# Changing a minibinder against a bacterial PilZ domain-containing protein

Target sequence: MNEALPDLIARFRIRKSLFRKELVEAFLYELDAYGCVIKTDKVFEPGDTIVMDVVMDMPFDQIRAEGVSGLVTERRKHCSNFFYSIDFVEPDTGNRSPLAEKLRRIREVLSKKQSLKSRRSSGPVSGFRQMA

Starting binder, 94 residues: GYRSPFKIIFESEGGRLSVRIYDVPAEELDEVRARLRKRAYRRLGKRYKVAVKLKENYLLVNVFAKGRLSEEDVREIVEIAARELERAVREVRQ

Backbone model:
Amino acid sequence: MNEALPDLIARFRIRKSLFRKELVEAFLYELDAYGCVIKTDKVFEPGDTIVMDVVMDMPFDQIRAEGVSGLVTERRKHCSNFFYSIDFVEPDTGNRSPLAEKLRRIREVLSKKQSLKSRRSSGPVSGFRQMA
Amino acid sequence: GYRSPFKIIFESEGGRLSVRIYDVPAEELDEVRARLRKRAYRRLGKRYKVAVKLKENYLLVNVFAKGRLSEEDVREIVEIAARELERAVREVRQ
């Protein structure tokens, strides 16, 4: 089972024409220290690099990891959309970055949200099957 | 002779190479992935875009070149990945 992660969005721009860009939002379906999975109808190829903001909405706050570079590693078609596996590009070997800290904070909040959801017994599932 | 204790399967198409690594014990997968990722970036990152992802029961190394990968390039990359995997595993186990 695979459903969108709670309150998590990737925001990125794509070229719509020579002089225009479109702002796109996509739900995240997986997130760990090294990458994520997003779902979108926009077309990317494995090997493409995208720059995105990973944003977690909270009742009174947001956590924003802005300017995350990601390498698209896999594309899997699903109905009229695609799931993309994205590996975060490390800026420097051995360096810790403010972006990595923001992503770590997001993962901590996500872990708490998923722990609470598990205790309440999972509700209805949309999209993919139950949580793996 | 002896052989690697890990099953390694690779597949190449154009400028893309996927290397699947099986038989790393489940309890070691997360840390082996992290160490292999750093090692692969160090060895391959100047010439290629590299990603190491944890799948359900295998590690996936993806390598993307600017142009087509020759058979010689593929063999070299797979050998590097296998060597760095063994080094990563040794680091985890010590």
């Amino acid at each position: 089972m695979n459903e969108a992660l709670p309150d998590l969005i990737a925001r990125f721009r794509i070229r719509k024409s020579l002089f225009r860009k479109e702002l796109v939002e996509a739900f995240l379906y997986e997130l760990d220290a090294y990458g994520c999975v997003i779902k979108t109808d926009k077309v990317f190829e494995p090997g493409d690099t995208i720059v995105m903001d990973v944003v977690m909405d909270m009742p009174f706050d947001q956590i924003r990891a802005e300017g995350v570079s990601g390498l698209v590693t896999e594309r899997r078609k699903h109905c009229s959309n695609f799931f993309y596996s994205i590996d975060f590009v490390e800026p420097d070997t051995g360096n810790r970055s403010p972006l990595a800290e923001k992503l770590r904070r997001i993962r901590e909040v996500l872990s708490k949200k998923q722990s609470l959801k598990s205790r309440r017994s999972s509700g209805p599932v949309s999209g993919f099957r139950q949580m793996a | 002779g002896y052989r690697s204790p890990f099953k390694i399967i690779f597949e190449s198409e154009g400028g893309r190479l996927s290397v699947r690594i099986y038989d790393v014990p489940a309890e070691e997968l997360d840390e082996v992935r992290a160490r292999l990722r750093k090692r692969a970036y160090r060895r391959l990152g100047k010439r290629y875009k590299v990603a190491v992802k944890l799948k359900e029961n295998y590690l996936l190394v993806n390598v993307f070149a600017k142009g087509r990968l020759s058979e010689e390039d593929v063999r070299e990359i797979v050998e590097i990945a296998a060597r760095e995997l063994e080094r990563a595993v040794r680091e985890v186990r010590q």

The site on this PilZ domain-containing protein spans several strands and nearby loops. It includes the acidic residues D32, E45, E74, D87 and E90, the aromatic Y34, and an uncharged patch formed by P46, G47, L71 and T73. The binder faces it mainly with its first helix and its third and fourth strands.

All structures and outcomes here are computed predictions, not laboratory measurements. Each mutant is made from, and compared with, the best design so far, called the parent.

## L60H and F64M

Would L60H with F64M strengthen the binder's predicted grip? No, it weakens it greatly, and the parent stays.

On the parent's fourth strand, F64 rests against target P46, G47, L71 and T73, while L60 only grazes target E74. The mutant cannot be placed reliably. Losing the aromatic ring is a plausible cause, though the two changes are not separated.

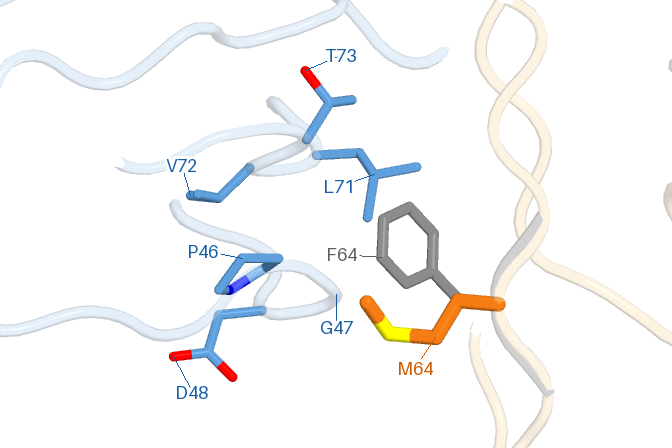
F64M laid onto the parent's pose, with the old side chain gray, the new one orange, and target residues including P46, L71 and T73 blue. In every panel, a dashed line is a polar contact in that particular model; the text counts only contacts that most of the models share.

## A34M and R37D

True or false: with A34M and R37D, the binder is predicted to bind less well than the parent. True, far less well, so both are dropped.

Both original helix residues touch target Y34. Binder R37 also forms salt bridges with target D87 and E90 and hydrogen-bonds to the F88 backbone. The mutant has no dependable pose, perhaps because aspartate brings a negative charge toward those acids.

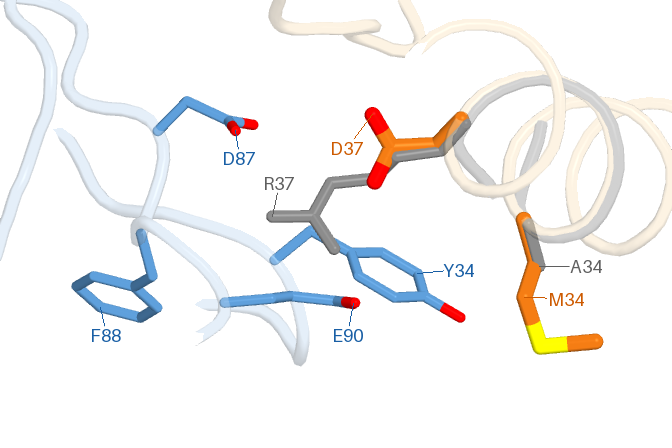
R37D and A34M laid onto the parent's pose, near target Y34, D87, F88 and E90.

## K49M and N62T

Is the K49M and N62T mutant likely to gain or lose affinity? It is predicted to lose a great deal, and is set aside.

On the third strand, binder K49 hydrogen-bonds to target T49 and the G47 backbone and leans on L71. Binder N62 just reaches target T73. Methionine cannot make lysine's side-chain hydrogen bonds, but the mutant's placement is uncertain and neither change can be singled out.

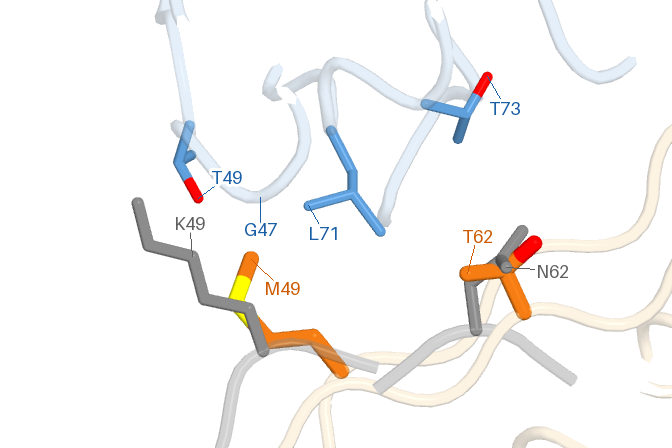
K49M and N62T with target G47, T49, L71 and T73.

## R33T and F64S

Do R33T and F64S tighten or loosen the modelled complex? They loosen it severely, and the parent stands.

Binder R33 normally pairs with target D32 and lies against Y34. No trustworthy pose emerges for the mutant. Threonine lacks the charge for that pairing, and serine is probably too small to cover the patch beneath binder F64.

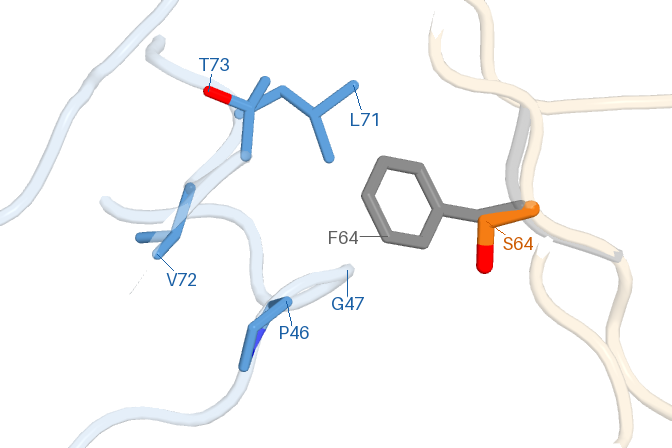
F64S laid onto the parent's pose, near target P46, G47, L71 and T73.

## Y41K and F64S

If Y41K and F64S were the only differences from the parent, would predicted binding remain the same? No, it would fall sharply, so neither is kept.

Binder Y41 sits on the helix against target E90. Lysine might suit that acid, but the mutant cannot be positioned with confidence. The repeated loss of binder F64 makes that change the likelier cause.

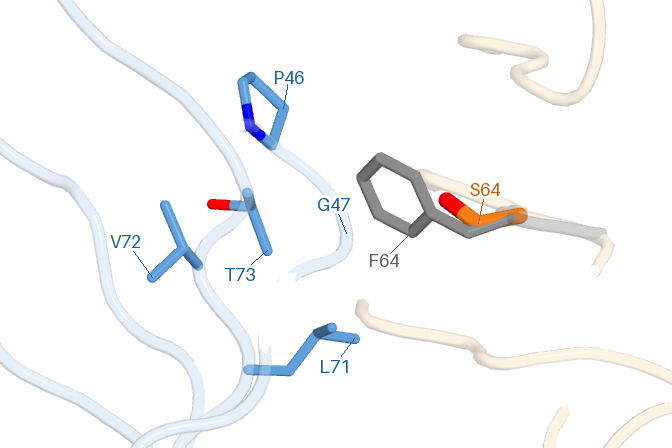
F64S overlaid on the parent's pose, beside target P46, L71, V72 and T73.

## Y41R

Would Y41R strengthen how the binder grips the target? Yes, predicted binding improves, and this mutant becomes the parent.

Where tyrosine lay against target E90, arginine forms a salt bridge with D87 and a hydrogen bond to the F88 backbone. Its long, positive side chain appears well matched to a region offering both a carboxylate and a backbone carbonyl.

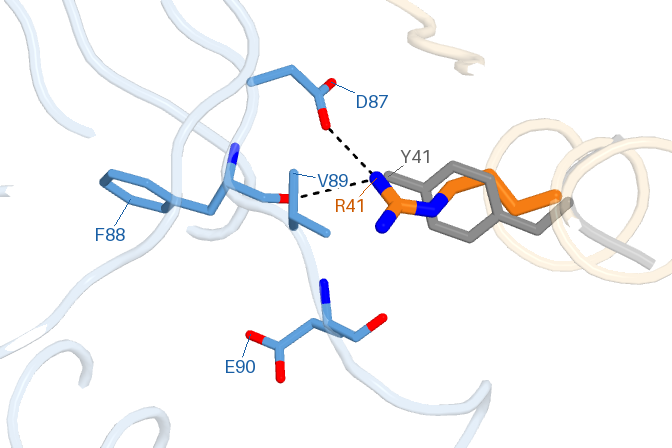
Y41R with target D87, F88, V89 and E90.

## D30A and A34G

True or false: with D30A and A34G, the binder is predicted to bind less well than the parent. False; it is predicted to bind better, and both changes carry forward.

Helix position 30 makes no lasting target contact before or after, and glycine at 34 only brushes target Y34, which alanine pressed against. These contacts do not explain the gain. Removing a negative charge may help against an acidic site.

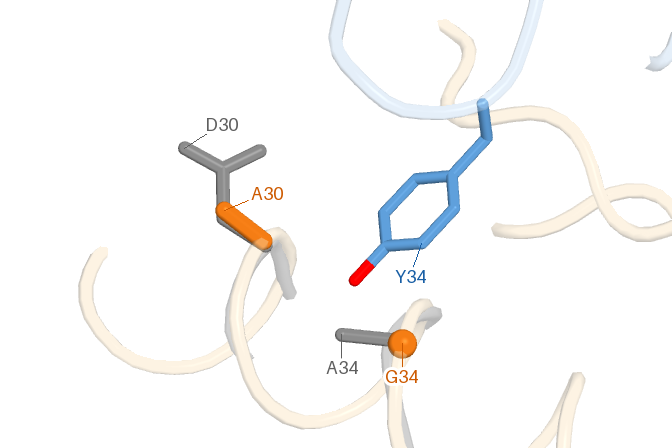
A34G and D30A with target Y34.

## L60K and N62F

Is the L60K and N62F mutant likely to gain or lose affinity? It is predicted to gain, and becomes the new parent.

Binder K60 forms a salt bridge with target E74, which leucine hardly reached. Along the same strand, binder F62 covers target T73 and E74, where asparagine met only T73. Charge pairing and broader surface contact may both contribute.

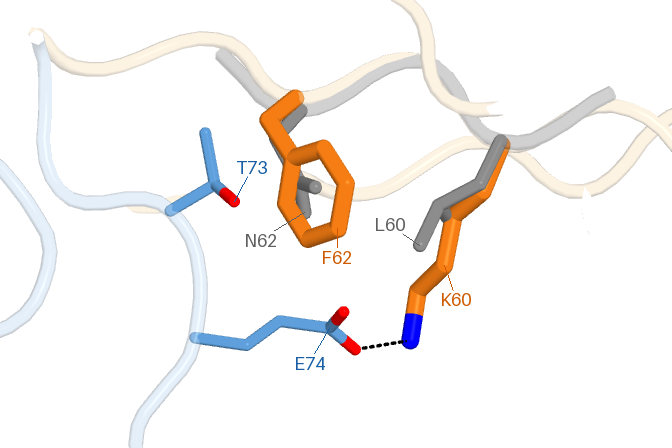
N62F and L60K with target T73 and E74.

## F62Q

Does F62Q tighten or loosen the modelled complex? It loosens it, so F62 stays.

Glutamine trades the ring's contact with target T73 and E74 for a hydrogen bond to the T73 backbone. Binder K53 gains bonds to target T73 and E74, while binder R16 loses its salt bridge to target E45. The new polar contacts apparently cannot replace the surface the ring buries.

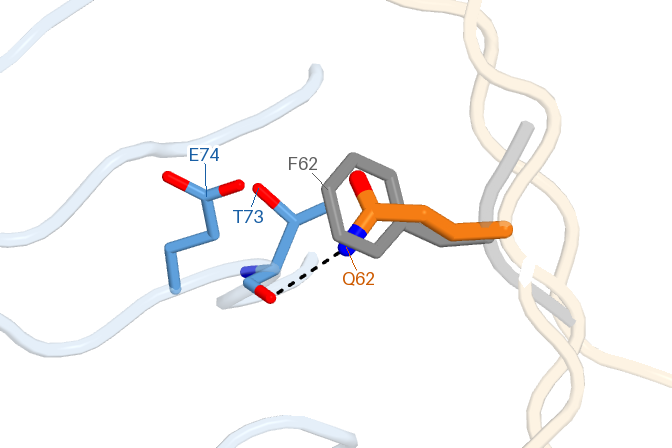
F62Q with target T73 and E74.

## K49Q

If K49Q were the only difference from the parent, would predicted binding remain the same? Yes, roughly, and the parent is retained.

Glutamine still leans on target L71 but loses the hydrogen bonds to G47 and T49. Those bonds, and the positive charge at this binder position, therefore seem dispensable.

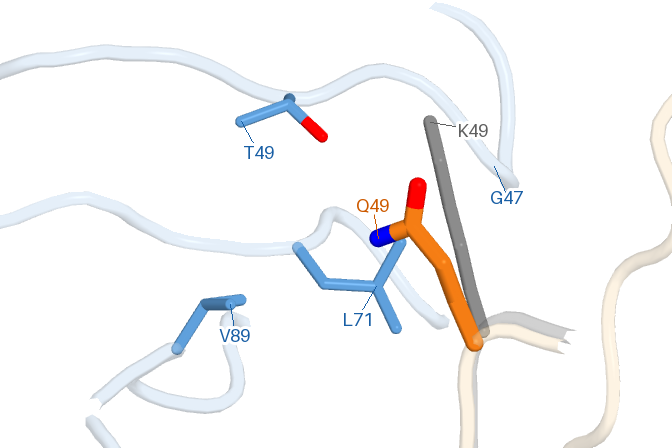
K49Q with target G47, T49, L71 and V89.

## G34A and K53E

Would G34A with K53E strengthen the predicted grip? No, it stays roughly where it was, and neither is adopted.

Alanine restores the fuller contact with target Y34. On the third strand, glutamate exchanges lysine's hydrogen bond to target S85 for one to T73, but sits near the like-charged E74. The effects may cancel, or each may be small.

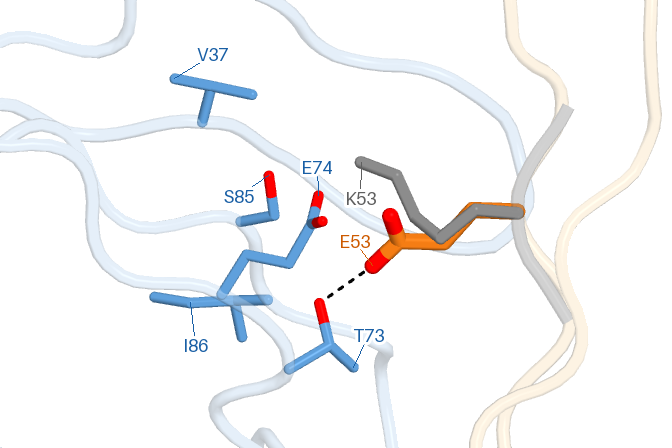
K53E with target T73, E74 and S85.

## R37H and F62R

True or false: with R37H and F62R, predicted binding falls below the parent's. True, far below, and both are discarded.

The mutant finds no convincing position. Histidine, shorter and mostly neutral, is unlikely to reproduce binder R37's bonds to target D87 and F88. F62R also removes the ring over target T73 and E74, so either change could be costly.

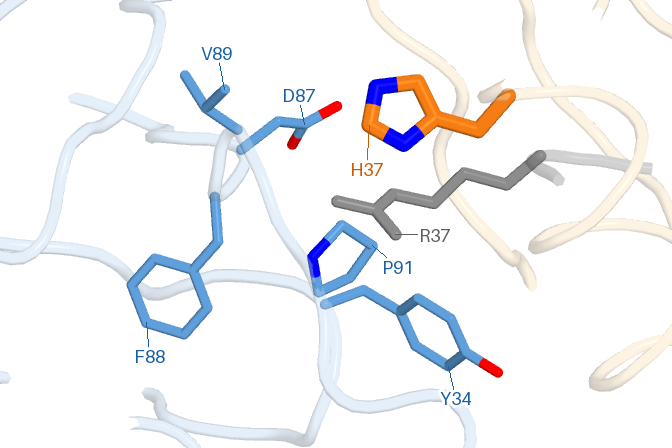
R37H with target Y34, D87 and F88.

## R16K

Is the R16K mutant likely to gain or lose affinity? Likely neither; predicted affinity holds, and the parent remains.

On the second strand, binder R16 pairs with target E45 and rests on P46. Lysine loses the salt bridge and only skims P46. That bridge seems to add little, so its loss probably does not explain the F62Q result.

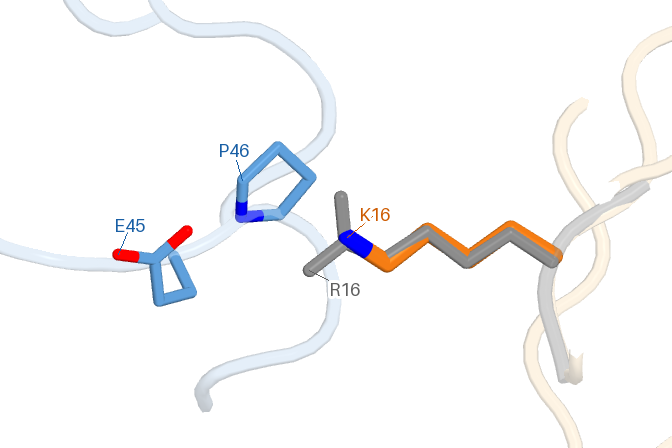
R16K with target E45 and P46.

## K49L and F64S

Do K49L and F64S tighten or loosen the modelled complex? They loosen it drastically and are not kept.

The mutant's pose is unresolved. Leucine cannot make the side-chain hydrogen bonds to target G47 and T49, but K49Q loses those without a clear penalty. Suspicion falls more on the missing ring at binder position 64, though leucine is not tested alone.

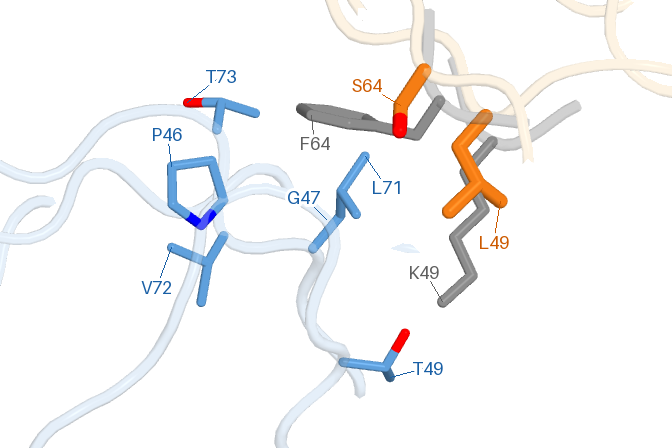
K49L and F64S with target P46, G47, T49, L71 and T73.

## R33W and V52D

If R33W and V52D were the only differences, would predicted binding remain the same? No, it would drop steeply, so the parent stays.

There is no reliable pose to inspect. Tryptophan cannot keep the salt bridge to target D32. Binder V52 only fringes target D87, but aspartate there might repel that acid or destabilize the binder's third strand.

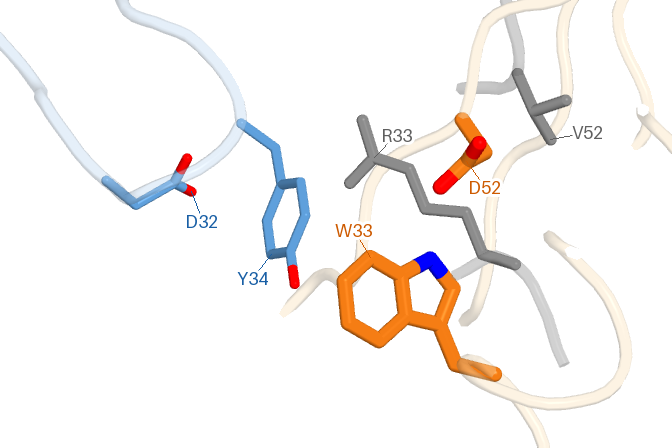
R33W and V52D with target D32 and Y34.

## F64Y

Would F64Y strengthen the predicted grip? No, it weakens it, and phenylalanine is retained.

Tyrosine still covers target P46, G47 and L71, but now meets T73 through a backbone hydrogen bond. Binder K53 gains a salt bridge to target E74, and binder R16 loses its bridge to target E45. The contacts do not clearly explain the loss; burying the hydroxyl may cost more than its bond returns.

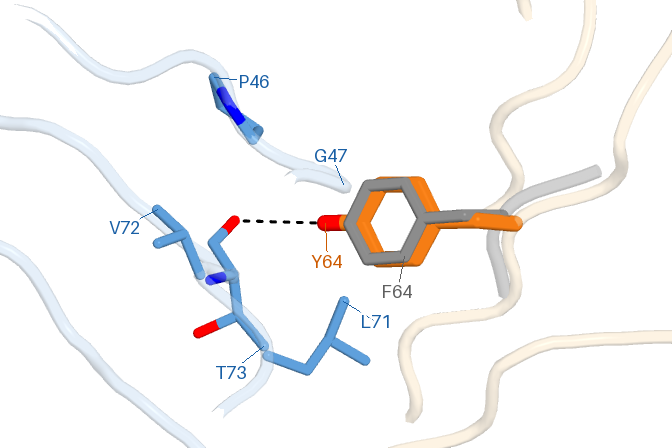
F64Y with target P46, G47, L71 and T73.

## R37Y and K55N

True or false: with R37Y and K55N, the binder is expected to bind less well than the parent. True, much less well, and both are dropped.

Tyrosine touches target P91 in place of arginine's partners Y34, D87 and F88. Asparagine in the binder's loop loses the salt bridge to target E74. Binder R33 switches from target D32 to D87, and binder R41 loses its bridge to D87. Removing two positive charges appears to disrupt the wider network.

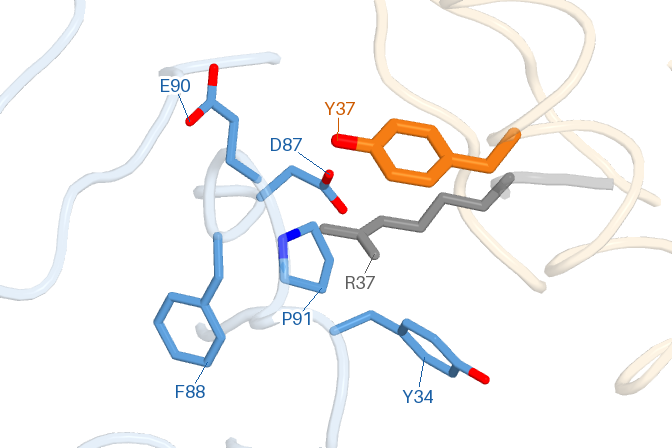
R37Y with target Y34, D87, F88 and P91.

## F64T

Is the F64T mutant likely to gain or lose affinity? It is predicted to lose heavily, so the parent stands.

This change alone leaves the binder without a credible pose. Small, polar threonine probably cannot span target P46, G47, L71 and T73. That supports the inference that losing F64 hurts the earlier double mutants.

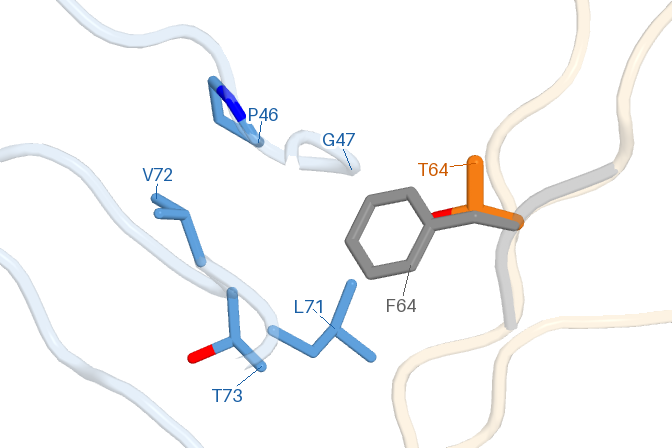
F64T laid onto the parent's pose, near target P46, G47, L71 and T73.

## F64L

Does F64L tighten or loosen the modelled complex? It loosens it greatly and is not adopted.

Of the ring's target partners, leucine keeps only G47, and binder R16 loses its pairing with target E45. Hydrophobicity alone seems insufficient: this patch appears to need phenylalanine's reach and flat shape.

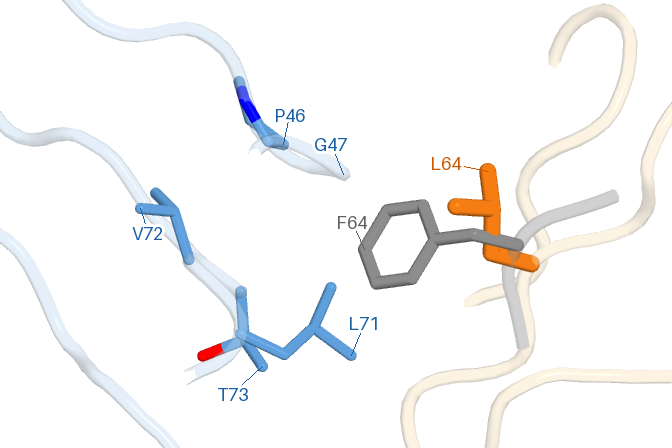
F64L with target P46, G47, L71 and T73.

## The final design

The best design carries D30A, A34G, Y41R, L60K and N62F. It is predicted to bind far better than the starting binder, with a confidently modelled interface.

Final sequence: GYRSPFKIIFESEGGRLSVRIYDVPAEELAEVRGRLRKRARRRLGKRYKVAVKLKENYLKVFVFAKGRLSEEDVREIVEIAARELERAVREVRQ

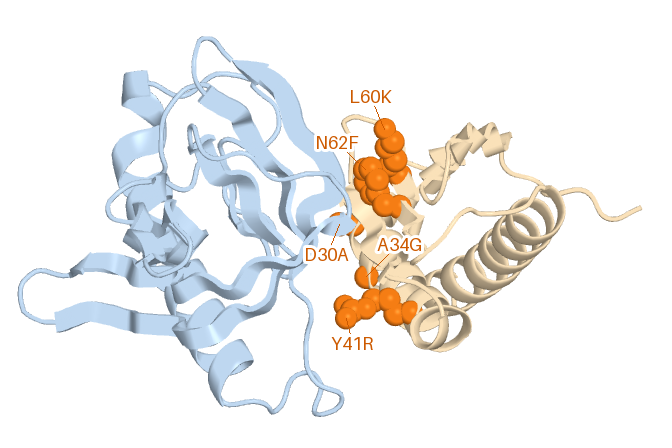
The whole final complex, with the target pale blue, the binder pale orange, and side chains that differ from the start as orange spheres.

## What this target wants from a binder

The predictions favor two phenylalanines on the binder's fourth strand: F64 over target P46, G47, L71 and T73, and F62 over target T73 and E74. At 64, tyrosine lowers predicted binding, and leucine or threonine lowers it greatly. At 62, glutamine falls short despite its hydrogen bond.

They also favor positive side chains facing the target's acids: binder R33 at D32, binder R37 and R41 at D87 and the F88 backbone, and binder K55 and K60 at E74. Of these, only R41 is tested alone. Binder A30 and G34 help as a pair, for unclear reasons.

Some polar contacts seem optional, since R16K, K49Q, and K53E together with G34A leave predicted binding about level. The predictions argue against replacing either phenylalanine and, less certainly because the evidence comes from double mutants, against giving up binder R33 or R37 or placing an acid near target D87.